The target is a MarR family winged helix-turn-helix transcriptional regulator from Microbacterium.

Target sequence: MTSDTSSDHDLLFLSENPSWLLTRARHRAHQLVTEHLDAVGARRHHLRVLSVLVEHGPLPQVTIGQLAELDRADLSVAIDELEAEAIVARQPDPADGRRKIVRITDDGRTRVTQIGAALRAAQDELLAPLNLDERESFVAALRKLQP

Starting nanobody binder, numbered sequentially along its chain: QVQLQESGGGLVQAGGSLRLSCAASERTDDINIFGWFRQGPGKEREFAAAINLIFYKTYYADSVKGRFTISRDNDKNTVYLQMNSLKPDDTAVYYCAAAKVLLAKEYYDGEGYDYWGQGTQVTVSS

Predicted structure:
Amino acid sequence: MTSDTSSDHDLLFLSENPSWLLTRARHRAHQLVTEHLDAVGARRHHLRVLSVLVEHGPLPQVTIGQLAELDRADLSVAIDELEAEAIVARQPDPADGRRKIVRITDDGRTRVTQIGAALRAAQDELLAPLNLDERESFVAALRKLQP
Amino acid sequence: QVQLQESGGGLVQAGGSLRLSCAASERTDDINIFGWFRQGPGKEREFAAAINLIFYKTYYADSVKGRFTISRDNDKNTVYLQMNSLKPDDTAVYYCAAAKVLLAKEYYDGEGYDYWGQGTQVTVSS
Repeated sequence: MTSDTSSDHDLLFLSENPSWLLTRARHRAHQLVTEHLDAVGARRHHLRVLSVLVEHGPLPQVTIGQLAELDRADLSVAIDELEAEAIVARQPDPADGRRKIVRITDDGRTRVTQIGAALRAAQDELLAPLNLDERESFVAALRKLQP
Repeated sequence: QVQLQESGGGLVQAGGSLRLSCAASERTDDINIFGWFRQGPGKEREFAAAINLIFYKTYYADSVKGRFTISRDNDKNTVYLQMNSLKPDDTAVYYCAAAKVLLAKEYYDGEGYDYWGQGTQVTVSS
């Protein structure tokens, strides 16, 4: 029970409601990230797969899907696309030849740098209205809201 | 060629705080990883903290977790190490290091870092 006001139809208060403000900010963040990734020819699902591999190193494909929160079809397409560009490579798992281990290649390390620059530019643009202290407070507040 | 400049070291009493800074000499679009290493008297250099600027992921040695915080200044090519609740055992020369990309456990290994600062002395007195 989160609604103390019971003012279900007062749209003026929605514009100042924290959950609505978060929704609008999320939309802006998504738009900026999409624009900057598009400018370097990157896809959002590529970002999800690569972020998992940067953090965890080589992993079975099924594990990447779990960590990246991608369904099997989207994951398969993303990894196929990344492999076709030589950004990642698949190899049989030495412990279980029926499984594939996915890793970032040397070309992939370069690609992560390019994608990283685009993502930083999007984040800088999103956060430009905030001064340094506000940015630190904002991130800290968001972290407290995580389950 | 990237050059790293540390600052903010000094003498502080146990329980106190210091904030170290590491500034890169030029644009760092290719540099996505910053790390802090330290070398205490008679000890080998050891990992303290690192940040991945692409995904804003931070890494800490067990000995500093909860006391040290690494962060970035988005308007400058500067990263910070906020050191709270300092202990005499934290006395060391602190080095900033940087790399283009590091994966997984490479963050903890100094050999993976391509650029190093000159170091700044932190002394924690009783």

All structures and binding effects described here are predictions from a model, not laboratory measurements.

What does V101→I + E106→M do to the starting nanobody? In its CDR3 loop, V101 rests against target R109 and hydrogen-bonds to it through the backbone, while E106 forms a salt bridge with the same arginine.

Result: Predicted binding is much weaker, and the mutant cannot be placed reliably on the target. Methionine has no charge to pair with R109, a plausible cause, though the bulkier isoleucine could also contribute. The starting sequence remains the working design.

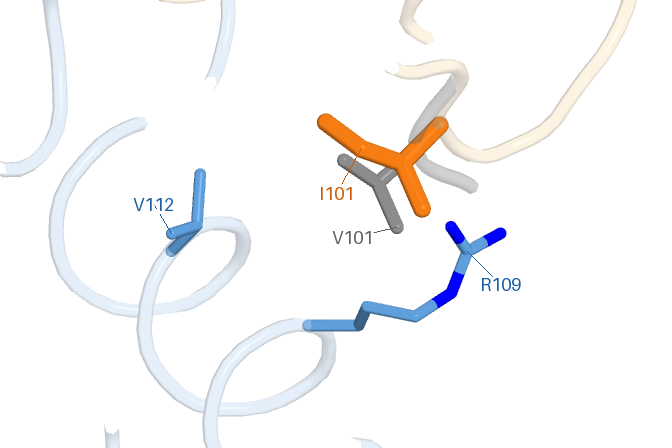
Binder V101→I near target R109 and V112, with the old side chain in gray, the new one in orange and target residues in blue. The close-ups each come from a single predicted structure, whose polar contacts are dashed; some don't hold up in repeat predictions, and the text doesn't count them.

How does D29→N + F55→M fare? Binder D29, in CDR1, makes a backbone hydrogen bond to target R120. F55, in CDR2, lies against target L47, S51 and V54.

Result: The pair is strongly disfavored by the calculation and is dropped. No dependable bound structure emerges. Flexible methionine may be a poor substitute for a flat ring on this largely nonpolar helical surface, but the charge lost at binder position 29 is not ruled out.

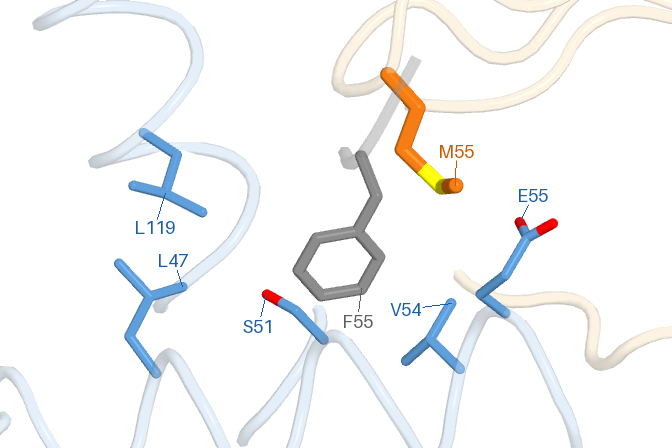
Binder F55→M beside target L47, S51, V54, E55 and L119.

What follows from N32→Y + K57→H? In CDR1, N32 hydrogen-bonds to target R120, and in CDR2, K57 lies along target E55 and forms a salt bridge with it.

Result: Predicted affinity falls, the binding mode becomes uncertain, and the working design stands. Histidine is shorter than lysine and mostly uncharged, while tyrosine is much larger than asparagine, so either polar contact could be disrupted.

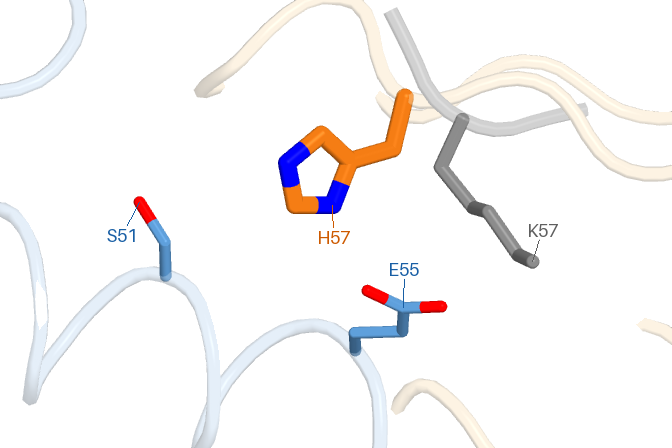
Binder K57→H with target S51 and E55.

What is the effect of D29→N + D30→T + F55→G? Alongside binder D29's backbone bond to target R120 and F55's contact with target L47, S51 and V54, this involves CDR1 residue D30, which leans on target T113.

Result: The combination is computed to be highly unfavorable and is set aside, with no trustworthy complex to inspect. Two negative charges and an aromatic ring disappear together, so this mutant alone cannot show which matters.

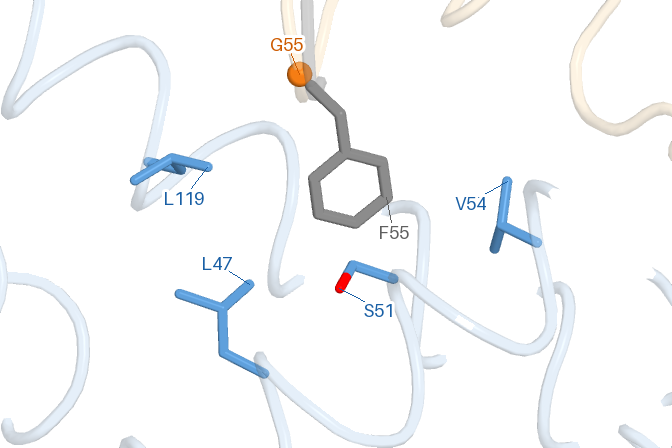
Binder F55→G, overlaid on the earlier design's pose, with target L47, S51, V54 and L119.

And F55→G by itself? CDR1 now stays intact, and only the binder ring covering target L47, S51 and V54 is replaced.

Result: Predicted binding is again far weaker, with no settled position for the nanobody, so F55 stays. This replacement is enough to cause a large loss without the CDR1 changes. Glycine probably leaves the nonpolar patch uncovered and may also loosen the loop.

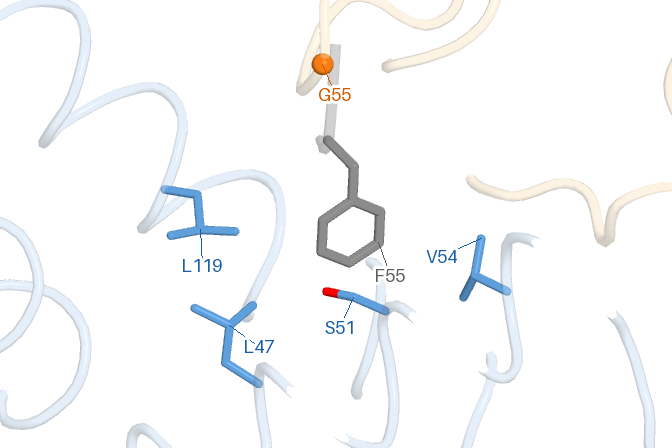
Binder F55→G next to target L47, S51, V54 and L119.

How does the model respond to N52→L + L102→Y + L103→F? Binder N52 in CDR2 and L102 in CDR3 only graze target V54, whereas L103 nestles among target V54, I104 and R109.

Result: The mutant is disfavored by the calculation and is not kept. Its placement is unreliable, so any explanation is tentative: two neighboring aromatic rings may crowd a space that suits leucine, or the loss of polar N52 may matter.

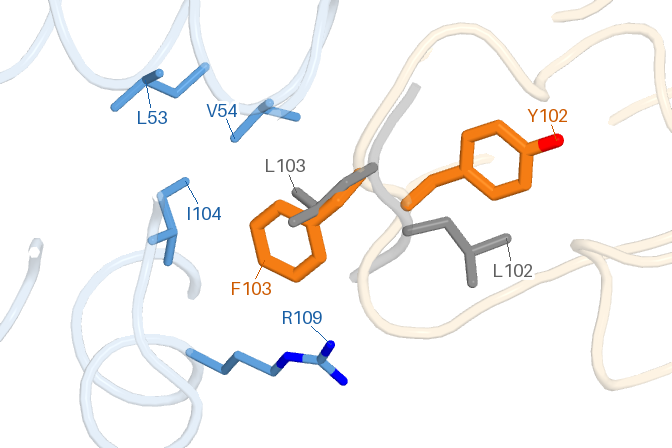
Binder L103→F and L102→Y with target L53, V54, I104 and R109.

What happens with Y107→W? This CDR3 tyrosine makes only glancing contact with target V54.

Result: Predicted affinity drops, and the model finds no convincing arrangement of the two proteins. The working design is unchanged. A larger ring apparently does not suit this spot, perhaps because it adds bulk without offering a charge partner to nearby target E55.

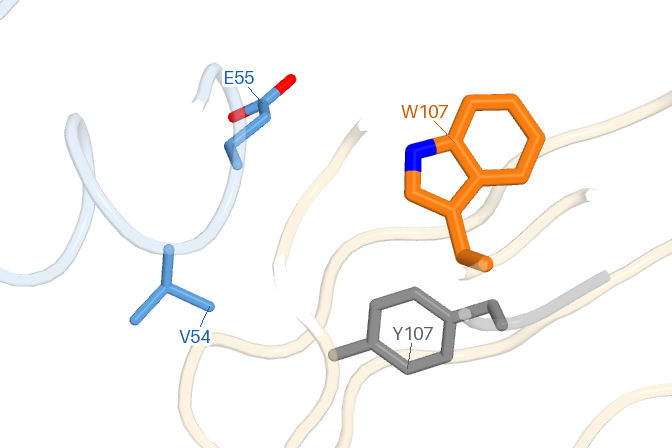
Binder Y107→W near target V54 and E55.

What about F55→I? The binder phenylalanine that sits on target L47, S51 and V54 gives way to a branched aliphatic residue.

Result: The replacement is computed to be very unfavorable, gives no reliable bound structure and is discarded. Isoleucine is strongly hydrophobic, so that property alone is evidently insufficient. Together with the methionine and glycine mutants, this suggests that the patch needs the reach and broad face of an aromatic ring.

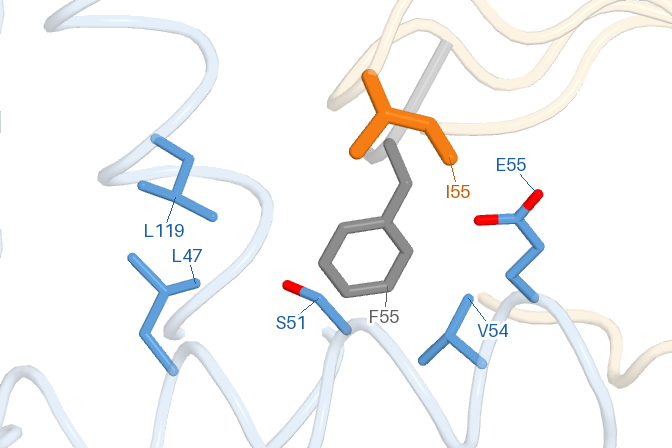
Binder F55→I among target L47, S51, V54, E55 and L119.

Does I54→V change the prediction? Binder I54, in CDR2, presses against V112 and G116 on a target helix.

Result: Predicted binding is weaker, with the docking left in doubt, and I54 is retained. Valine is just one carbon smaller. Because target G116 has no side chain, the binder may need isoleucine's full length to reach the helix surface there.

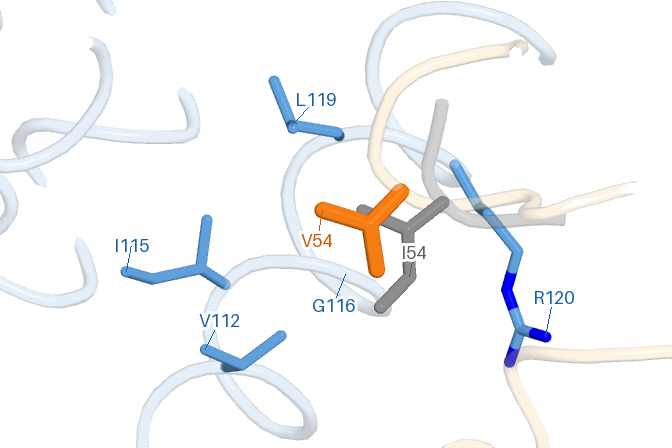
Binder I54→V facing target V112, I115, G116, L119 and R120.

Where does K100→P + E111→S lead? Both positions are in CDR3, where K100 brushes target T113 and E111 has no consistent contact with the target.

Result: Predicted affinity is essentially unchanged, and the mutant is not adopted. P100 still skims T113 and S111 finds no lasting partner, while binder A104 loses its contact with target H56. Both replaced side chains seem peripheral to the interface.

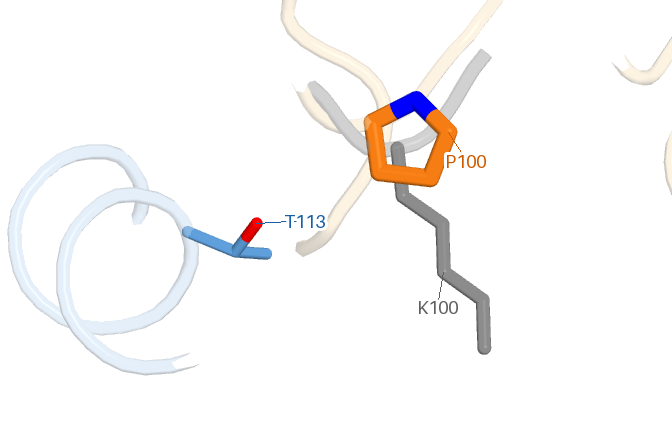
Binder K100→P beside target T113.

What comes of L102→V + L103→D? Binder L102 lies at the fringe of target V54, and L103 fits against target V54, I104 and R109.

Result: The calculation heavily disfavors this pair and yields no credible complex, so both leucines remain. Aspartate might seem a match for R109, but it would also put a charge against nonpolar V54 and I104. That is the likelier problem, although the two replacements are not tested separately.

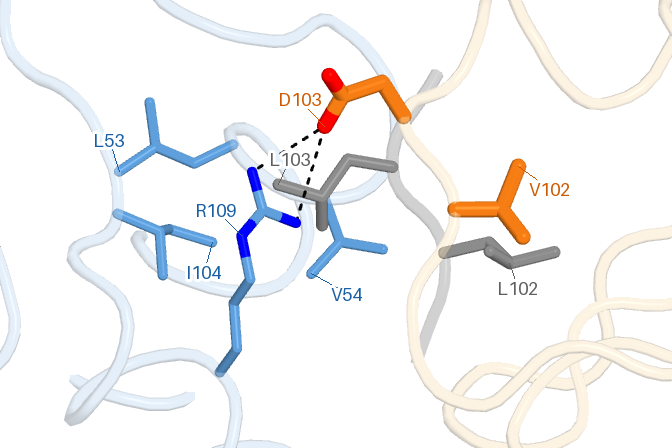
Binder L103→D and L102→V near target L53, V54, I104 and R109.

How is Y107→R judged? The binder tyrosine at the edge of target V54 is exchanged for a long, positively charged side chain.

Result: Predicted binding is much stronger, and this mutant becomes the working design. R107 hydrogen-bonds to the backbone of target V54 and E55 and forms a salt bridge with E55. Binder Y59 now also touches and hydrogen-bonds to E55, while K57 lies less closely against it. Arginine probably suits the exposed carbonyl oxygens and negative charge near the end of this helix, which tryptophan cannot engage in the same way.

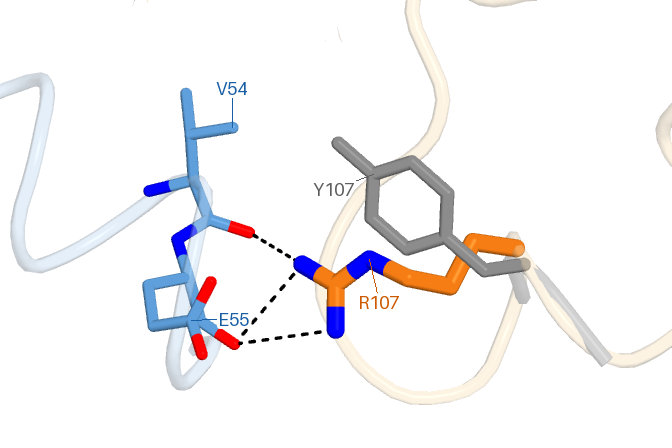
Binder Y107→R with target V54 and E55.

With R107 in place, what does Y56→W + L103→I do? In this design, CDR2 residue Y56 only lightly touches target Q123 and D124, and binder L103 contacts target V54, I104 and R109.

Result: Predicted affinity rises, and both replacements join the working design. W56 settles against Q123, and I103 keeps the leucine's partners. The broader ring may add useful contact, or isoleucine may fit better, but neither can be credited alone. Unlike the phenylalanine and aspartate tried at binder position 103, isoleucine preserves both size and aliphatic character.

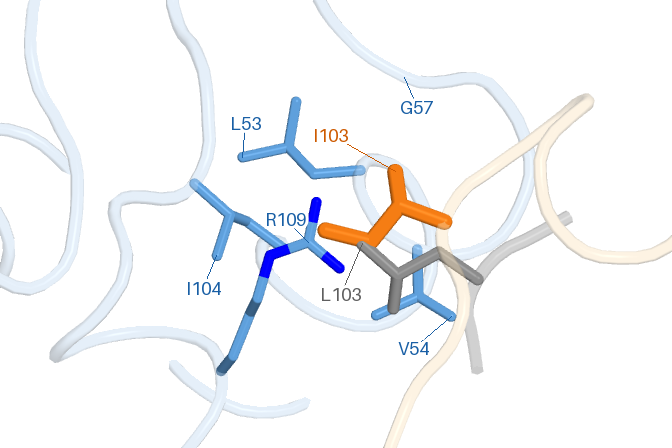
Binder L103→I among target L53, V54, G57, I104 and R109.

What does the calculation make of D29→Y + F55→W? Binder D29 has its backbone bond to target R120, and F55 covers target L47, S51 and V54.

Result: Predicted binding stays about level, so the working design is kept. Y29 retains the backbone bond, lies against target A117, R120 and A121, and hydrogen-bonds to target D124. Binder L53 also gains contact with R120. However, W55 holds S51 and V54 without L47, binder I54 loses target V112, and binder V101 loses target T113. The gains and losses may cancel.

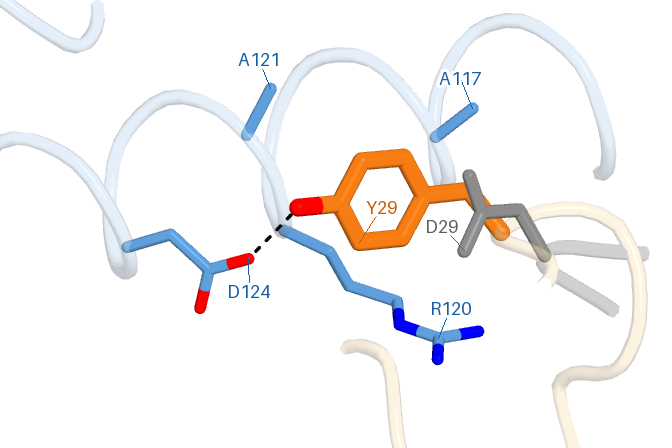
Binder D29→Y alongside target A117, R120, A121 and D124.

How does N32→Y + Y59→N compare? Binder N32 hydrogen-bonds to target R120, while Y59, in CDR2, both rests on target E55 and hydrogen-bonds to it.

Result: Predicted affinity falls sharply, no reliable pose is found, and neither replacement is kept. Both mutants carrying Y32 are disfavored, which hints that a large ring fits poorly there, but it never appears alone. N59 may also be too short to reach E55.

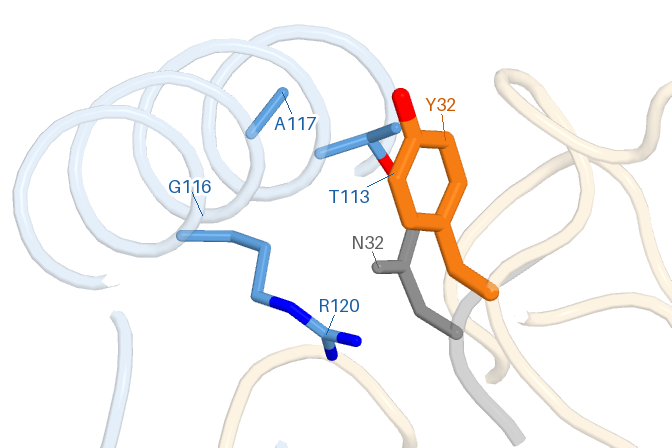
Binder N32→Y near target T113, G116, A117 and R120.

What is the outcome of N52→E + K100→R + A104→G? Binder N52 grazes target V54, and K100 grazes target T113. In CDR3, A104 touches target H56 and shares a backbone-to-backbone hydrogen bond with V54.

Result: The mutant is favored by the calculation and becomes the working design. E52 rests against V54, R100 skims target T110 and T113, and G104 keeps the backbone bond but not the H56 contact. Binder F55 extends its reach to target L50 and L119, and K57 again lies along target E55. Meanwhile, binder D29 loses its bond to target R120, and E55 loses both the hydrogen bond from Y59 and the salt bridge from R107. A snugger seat for F55 may outweigh these losses, though no single replacement can be credited.

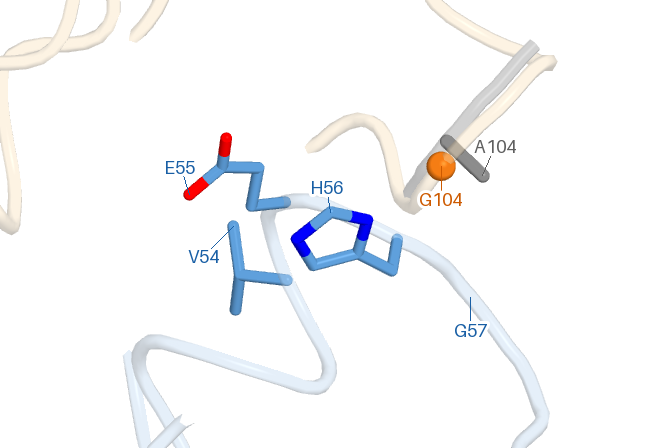
Binder A104→G with target V54, E55, H56 and G57.

What happens on making R100→G? This binder arginine has only slight contact with target T110 and T113.

Result: The computed effect is neutral, and R100 stays. G100 makes no steady contact. Binder D29 gains contact with target A117, plus a backbone bond and a salt bridge to target R120, while F55 loses target L119. The arginine thus seems dispensable, and is unlikely to explain the preceding gain.

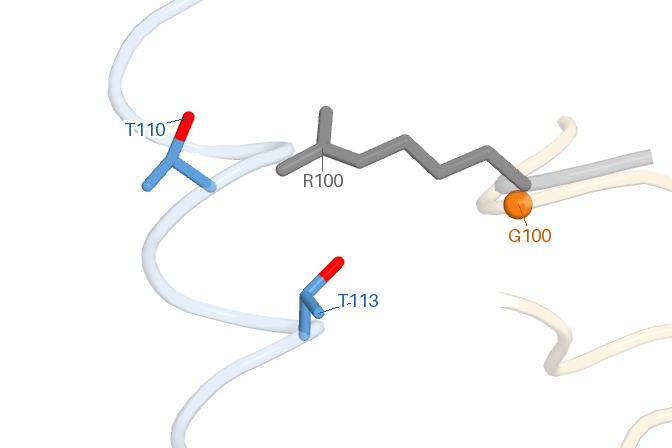
Binder R100→G near target T110 and T113.

How does F55→W + Y59→H + R100→I turn out? Binder F55 now spans target L47, L50, S51, V54 and L119, Y59 leans on target E55, and R100 brushes target T110 and T113.

Result: Predicted binding is far weaker, and the working design stands. W55 loses L50, H59 scarcely reaches E55, and binder E52 leaves V54 and sits close to the like charge of E55. New contacts, from I100 to T113 and from binder I103 to target I104, do not compensate. Since W55 is tolerated in an earlier mutant, the poorer environment around E55 is a plausible cause, but it is not isolated.

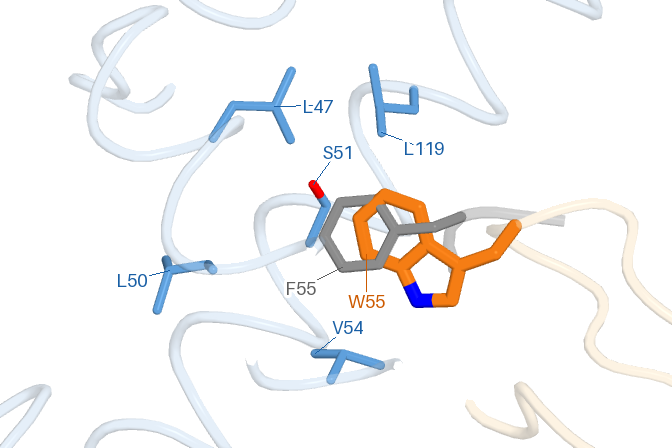
Binder F55→W against target L47, L50, S51, V54 and L119.

The best design overall carries N52→E + Y56→W + K100→R + L103→I + A104→G + Y107→R. Its predicted binding is much stronger than that of the starting nanobody, and its interface is modelled with confidence.

Final sequence: QVQLQESGGGLVQAGGSLRLSCAASERTDDINIFGWFRQGPGKEREFAAAIELIFWKTYYADSVKGRFTISRDNDKNTVYLQMNSLKPDDTAVYYCAAARVLIGKERYDGEGYDYWGQGTQVTVSS

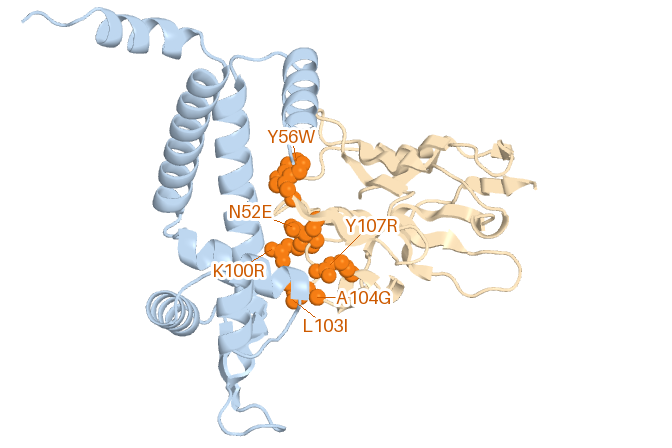
The final complex, with the target in pale blue, the binder in pale orange and side chains that differ from the start as orange spheres.

For this target, the predictions favor a nonpolar core bordered by well-matched polar groups. Binder position 55 calls for an aromatic ring, with phenylalanine covering target L47, L50, S51, V54 and L119. Position 54 prefers isoleucine against target V112 and G116, and position 103 suits a medium aliphatic side chain against target V54 and R109.

Around that core, the clearest predicted gain comes from binder R107, whose hydrogen bonds to the backbone of target V54 and E55 persist even after its salt bridge is lost. The favored design also keeps binder K57 and Y59 on E55, E52 and the G104 backbone on V54, V101 and E106 on target R109, and N32 on target R120, although these are tested only in combinations. Binder position 100 accepts very different side chains.

The predictions argue against a nonaromatic residue at binder position 55, valine at 54 and tryptophan at 107. With less certainty, they also discourage a charge or ring at 103, tyrosine at 32, shorter side chains at 57 or 59, removing the acid at 106, and letting a binder acid approach target E55.